Researcher: A histidine sits in a loop beside the strands that make up this site on a cupin domain-containing protein from Geminicoccus. The binder is an antibody Fv.

The target is MTNPRPQAFDPDLAIPPEGEATLEGYASDDGVLTTGTWTHAGGRLSAEFAYDEVCILLSGHVRLTDHSGYTAEFKAGETFVIPKGFKGTWETIEPVLKHYVIFDPSRKTS

The starting design is VH: QVQLQQSGAELVRPGTSVKVSCKASGYTFKYDVMQWIKQRPGQGLEWIGVIFSDYDLTDYNANFKGKATLTADKSSSIVYMQLSSLTSDDSAVYFCARGLGDDLFIFAYWGQGTTLTVSS VL: DVVMTQTPLSLPVSLGDQASISCSSSQSLLSPMFPTFLHWYLQKPGQSPKLLIYKVSNRYSGVPDRFSGSGSGTYFTLKISRVEAEDLGVYFCSQALYIPPTFGGGTKLEIK

A model of the two together, with the target as the first chain:
């Protein structure tokens, strides 16, 4: 067996002219920690996060609004956390390229 | 028991405005959030918009921007929808509604509806 | 906006029959990141709509287990295993992944 080795996130996922796309990266053996890259061209989506997610926003502009009306915005260069249980809307104001890190203990495999 | 009580039917002339109310009662809501939905006679349903009273935030379907204005009186738990520059296309039943728990667009609670008739 | 198309427009049944209502969307409701926000409502004559099924297959509180929902992507089905008189009315599907949420045109369930 080879030693585990570091790997970079892939920054080159193209943003399609519409819709969203995902390129999966690393996954721990038990599935609890996963990483990847996500793109979204624009528009408003209903959002529900059943896990904690760290978002590293490489390009774009997003607005998140929760079920109470609380609103937060993030732009290229920012890193933010969406905590488990967030429900609301995700608005992609400018096309998004983001790296993500997901922590989800419910995915644990033995 | 959750109840959403809407104001009564309206008969109005074209070019005027009307204001419909919706009062929540019978349960303490976690948030002051209210949705509005239009139903034309014999037709489907169309989402108008939402008001988040706690943050004085509104969000509208593009088809209703400039037509509908949502406001709230936080002290009385009453939400209002004003419709302006009325035409016959605005004749419909209008519902206020609320989401299921924290889900904004799973419409679990509905008012009884307010019939608006716009006639010359 | 996402167009929701229901078939049939009218569904005549006898009490005790199985009924099946279809709903299709102009865009896929399958998201790599978010749940499938596809919901079903029943509007009885002279009443407001009432929630039946949310997120494809989850029955709302108080909804009998003779109602079931299924589907994925662009095609969804509501089934009633044994139609009762209280089930008559107009059924609407709704998508809420894309904002604005949109509704189907309705399917009237009525006695033959």
């Amino acid at each position: 067996m080879t030693n585990p080795r570091p790997q970079a996130f892939d920054p080159d996922l193209a943003i399609p002219p519409e819709g969203e796309a995902t390129l999966e990266g690393y996954a721990s053996d038990d599935g609890v920690l996963t990483t990847g890259t996500w793109t979204h061209a624009g528009g408003r989506l209903s959002a529900e996060f059943a896990y904690d997610e760290v978002c590293i926003l490489l390009s774009g502009h997003v607005r998140l609004t929760d079920h109470s009306g609380y609103t937060a915005e993030f732009k290229a260069g920012e890193t933010f956390v969406i905590p488990k249980g967030f429900k609301g809307t995700w608005e992609t104001i400018e096309p998004v390229l983001k790296h993500y890190v997901i922590f989800d203990p419910s995915r644990k495999t033995s | 028991q959750v109840q959403l009580q809407q104001s009564g039917a309206e008969l109005v002339r074209p070019g005027t405005s009307v204001k419909v109310s919706c009062k929540a009662s019978g349960y303490t809501f976690k948030y002051d959030v209210m949705q509005w939905i239009k139903q034309r006679p014999g037709q489907g349903l169309e989402w108008i918009g939402v008001i988040f009273s706690d943050y004085d935030l509104t969000d509208y379907n593009a088809n209703f921007k400039g037509k509908a204005t949502l406001t709230a009186d936080k002290s009385s738990s009453i939400v209002y929808m004003q419709l302006s520059s009325l035409t016959s296309d605005d004749s419909a039943v209008y519902f206020c509604a609320r989401g299921l728990g924290d889900d904004l667009f799973i419409f679990a609670y509905w008012g009884q509806g307010t019939t608006l008739t716009v006639s010359s | 906006d996402v167009v929701m198309t229901q078939t049939p427009l009218s569904l005549p049944v006898s009490l005790g029959d199985q009924a099946s209502i279809s709903c299709s969307s102009s865009q896929s409701l399958l998201s790599p990141m978010f749940p499938t926000f596809l919901h079903w409502y029943l509007q009885k004559p002279g009443q407001s709509p009432k929630l039946l099924i949310y997120k494809v297959s989850n029955r709302y509180s108080g909804v009998p287990d003779r109602f079931s929902g299924s589907g994925s992507g662009t095609y969804f089905t509501l089934k009633i295993s044994r139609v009762e008189a209280e089930d008559l009315g107009v059924y609407f599907c709704s998508q809420a992944l894309y904002i604005p949420p949109t509704f189907g045109g309705g399917t009237k369930l009525e006695i033959k």

Modeller: Every structure and outcome here is a computed prediction, with nothing measured in an assay. Numbering is sequential along each chain, and residues without VH or VL belong to the target. VH covers that histidine, H67, and its loop, while VL lies along the strand from R44 to F49.

Researcher: What does VL P35D do?

Modeller: Predicted binding is much weaker. The proline in CDR-L1 rests against E48, and with aspartate no reliable complex emerges. An acid beside an acid probably repels, and the loop may also miss proline's rigidity.

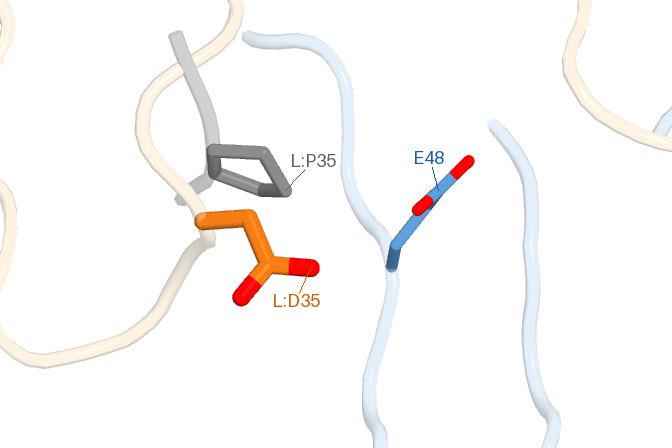
VL P35D beside E48, with the old side chain gray, the new one orange and the target blue. Throughout, dashed lines are the polar contacts of just the one model drawn; the description keeps to bonds found in a majority of the models.

Researcher: What about VH Y31I and Y55L with VL P35L and I99L?

Modeller: That variant is expected to reduce affinity. VH I31 loses the tyrosine's hydrogen bond to H67 and its packing, and VH L55 keeps S68 but leaves G69 and Y70. Both VL leucines preserve the old contacts, so the lost aromatic rings are the likelier cause.

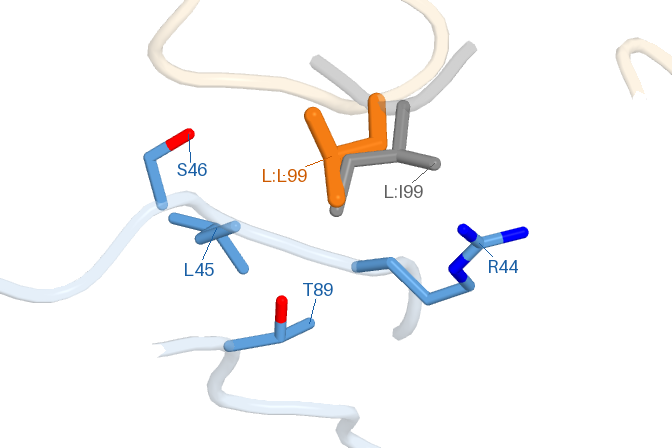
VL I99L with R44, L45, S46 and T89.

Researcher: And VH F52Y and D102Y with VL F34R and A96L?

Modeller: The predicted effect is negative. VL R34 forms a salt bridge with E20 but abandons L45, A47 and F49, possibly a poor trade for hydrophobic packing. VH Y52 adds T65, while the other swaps keep their contacts.

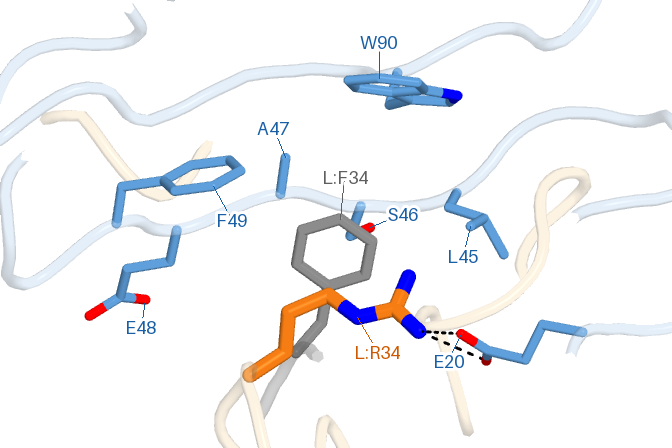
VL F34R with E20, L45, A47 and F49.

Researcher: How does VL F34V fare alone?

Modeller: It is predicted to be neutral, so the starting design stays. Valine leaves L45 and F49 but lies against A47 and E48, suggesting that a smaller hydrophobic side chain can serve here.

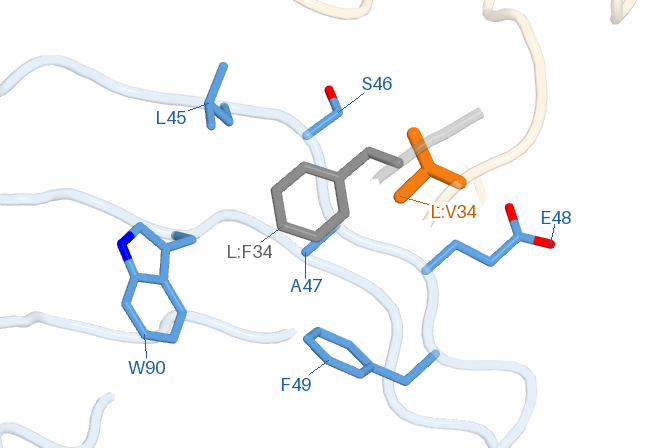
VL F34V along L45 to F49.

Researcher: What about VH F52Y with VL A96N?

Modeller: The pair is expected to enhance affinity and becomes the best design so far. VH Y52 retains S68 and G69 and reaches T65. In CDR-L3, VL N96 keeps the backbone hydrogen bond to S46 and adds one through its amide, a natural partner for serine. Either swap could be responsible.

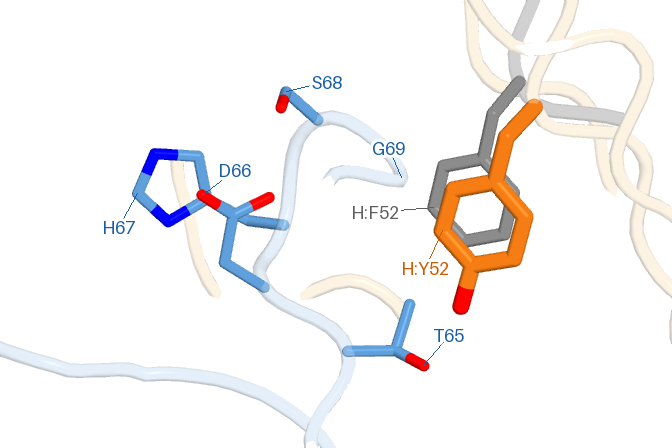
VH F52Y beside T65, S68 and G69.

Researcher: From there, what do VH Y31W and Y52L with VL F34L and Y98R do?

Modeller: They are predicted to impair binding severely, leaving no dependable pose. The original rings cover H67, the surface around G69, A47 to F49, and L45. With all of these disturbed together, the cause cannot be singled out.

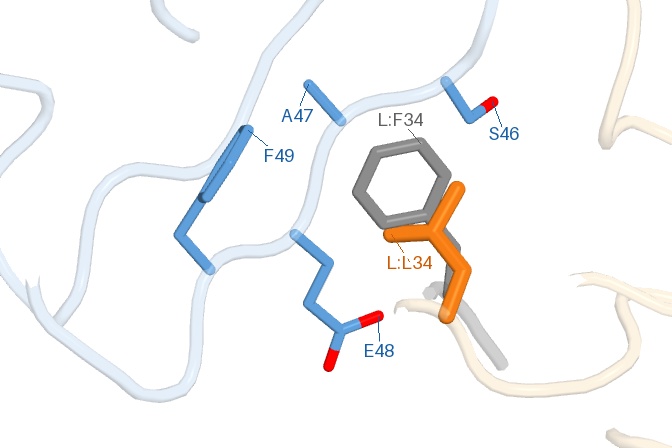
VL F34L near A47, E48 and F49.

Researcher: And VH Y52F with VL I99H?

Modeller: Predicted binding is far weaker, and the complex has no trustworthy arrangement. VL I99 lies against R44 and hydrogen-bonds to it backbone to backbone. Since the starting design accommodates VH F52, suspicion falls on the polar histidine, though it is not tested alone.

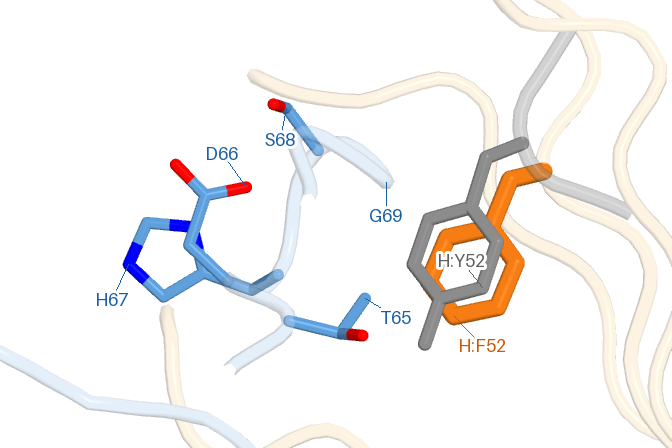
VH Y52F beside T65 to G69.

Researcher: What about VH Y55T, L57Q and D102T with VL K55Q?

Modeller: The predicted effect is strongly negative. VH T55 and Q57 only graze the surface around G69 that tyrosine and leucine cover. VL Q55 turns the salt bridge with E48 into a hydrogen bond, and VH Y31 loses its bond to H67. A new hydrogen bond from VH T102 to K87 apparently cannot compensate.

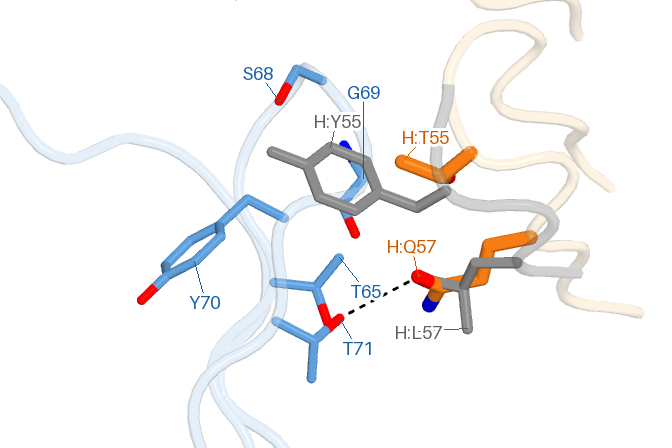
VH Y55T and L57Q near S68, G69 and Y70.

Researcher: And VH Y55R with VL K55T?

Modeller: These are expected to reduce affinity sharply. VH R55 still touches S68, G69 and Y70, whereas VL T55 has no lasting contact. The missing E48 salt bridge is a plausible cause, although arginine may also fit less well than a ring.

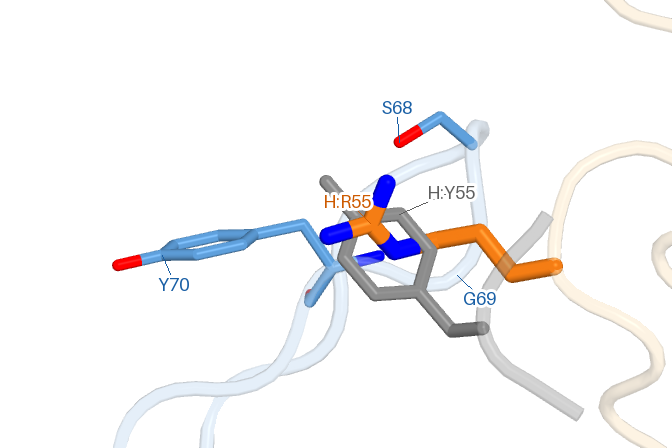
VH Y55R with S68, G69 and Y70.

Researcher: What does VL L97Y do?

Modeller: It is predicted to improve binding, and joins the best design so far. Tyrosine preserves leucine's backbone pairing with S46, lays its ring on L45 and hydrogen-bonds to E20. It seems suited to a spot where a hydrophobic side chain adjoins an acid.

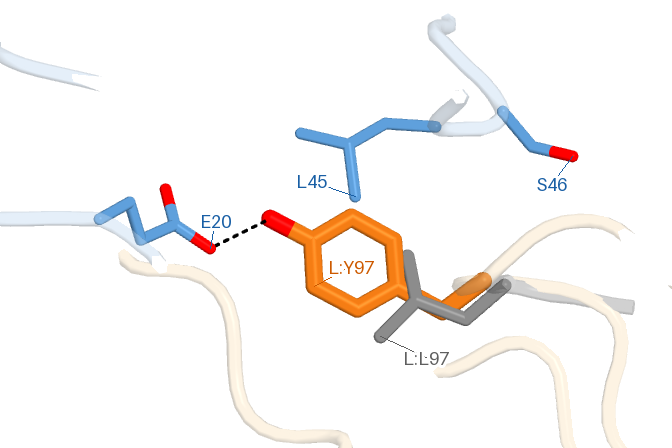
VL L97Y with E20, L45 and S46.

Researcher: What about VH Y31F with VL P100G?

Modeller: This variant is predicted to be deleterious. VH F31 still covers H67 and S68 but lacks the hydroxyl that bonds to H67. VL position 100 only brushes R44 either way, though glycine could loosen CDR-L3.

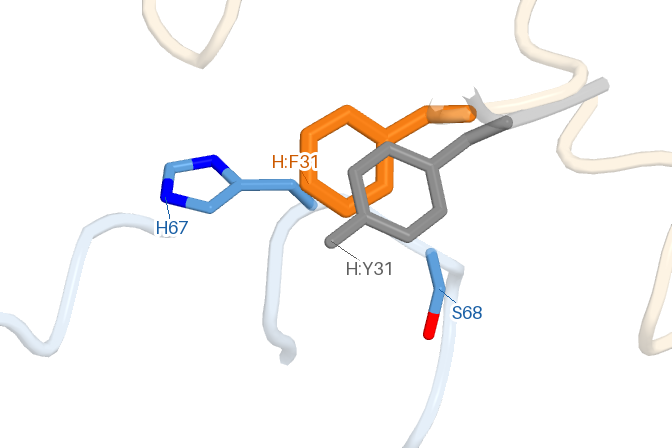
VH Y31F beside H67 and S68.

Researcher: And VL M33K, F34Y, P35E and P100Y?

Modeller: Predicted binding is much weaker, with no credible pose. VL M33 had been touching Y51 and I102, and VL F34 the stretch from A47 to F49. VL E35 again puts an acid where proline meets E48, so repulsion is one candidate explanation.

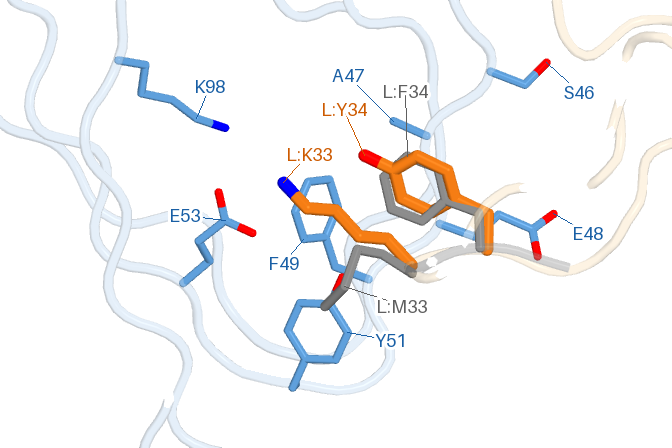
VL M33K and F34Y near A47 to F49, Y51 and E53.

Researcher: How about VH Y52K alone?

Modeller: The swap is predicted to impair binding. Lysine leaves T65, S68 and G69 and merely skims D66 and H67. VH Y55 and L57 also lose G69, suggesting that the ring helps seat all of CDR-H2.

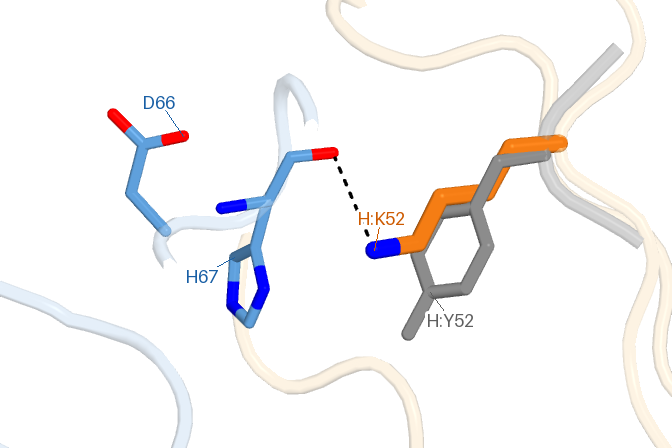
VH Y52K near D66 and H67, with the old binder laid onto the new pose.

Researcher: And VH Y52T and D59N with VL F34W and Y97T?

Modeller: The predicted effect is heavily negative. VH T52 hardly reaches the target, VH N59 forfeits the salt bridge with R44, and VL T97 keeps only its backbone pairing. VL W34 spreads onto W38, L45 and W90, but those losses probably outweigh any gain.

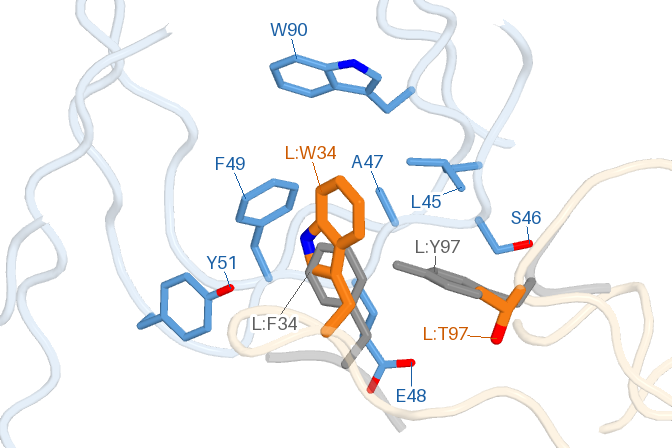
VL F34W and Y97T with L45 to F49 and W90.

Researcher: What about VH G99D and L100E with VL P32L and M33R?

Modeller: Predicted binding is stronger, and these swaps are kept. VL L32 reaches T22, where proline has no steady contact. VL R33 leaves I102, stays on Y51 and forms a salt bridge with E53, despite nearby K98. The new acids in CDR-H3 make no lasting target contact. The VL gains offer an explanation, but no swap is isolated.

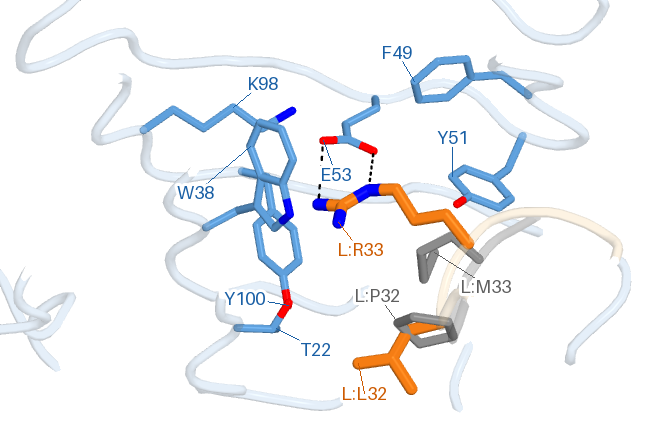
VL M33R and P32L with T22, Y51, E53 and K98.

Researcher: Which design comes out best overall?

Modeller: That one, with far stronger predicted binding than the start and a confidently modelled interface. It carries VH F52Y, G99D and L100E with VL P32L, M33R, A96N and L97Y.

Its sequence is VH: QVQLQQSGAELVRPGTSVKVSCKASGYTFKYDVMQWIKQRPGQGLEWIGVIYSDYDLTDYNANFKGKATLTADKSSSIVYMQLSSLTSDDSAVYFCARDEGDDLFIFAYWGQGTTLTVSS VL: DVVMTQTPLSLPVSLGDQASISCSSSQSLLSLRFPTFLHWYLQKPGQSPKLLIYKVSNRYSGVPDRFSGSGSGTYFTLKISRVEAEDLGVYFCSQNYYIPPTFGGGTKLEIK

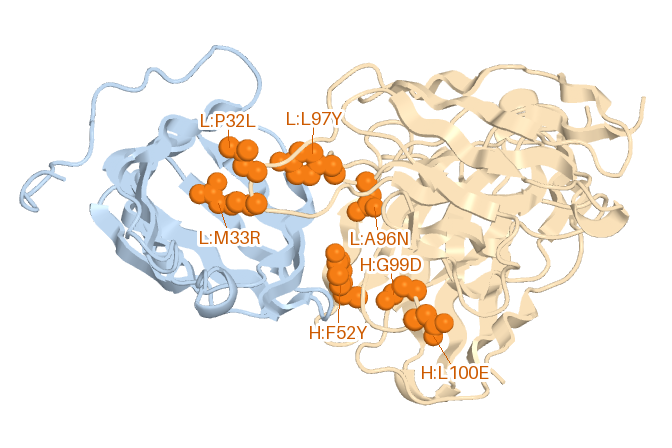
The final complex, with the target pale blue, the binder pale orange and side chains that differ from the start as orange spheres.

Researcher: What does this target want from a binder?

Modeller: The predictions favor aromatic cover around H67 to Y70, with tyrosines at VH 31, 52 and 55. Along R44 to S46 they favor backbone pairing from CDR-L3, with an amide at VL 96, an aliphatic residue at VL 99 and, most clearly, tyrosine at VL 97. VL 34 seems to suit a hydrophobic side chain. Opposite charges pair VH D59 with R44, VH D103 with K87, VL K55 with E48 and VL R33 with E53.

They argue against acids at VL 35, lysine at VH 52 and, less certainly, histidine at VL 99 or giving up the E48 and R44 salt bridges. Many of these preferences come from combined swaps and remain inferences.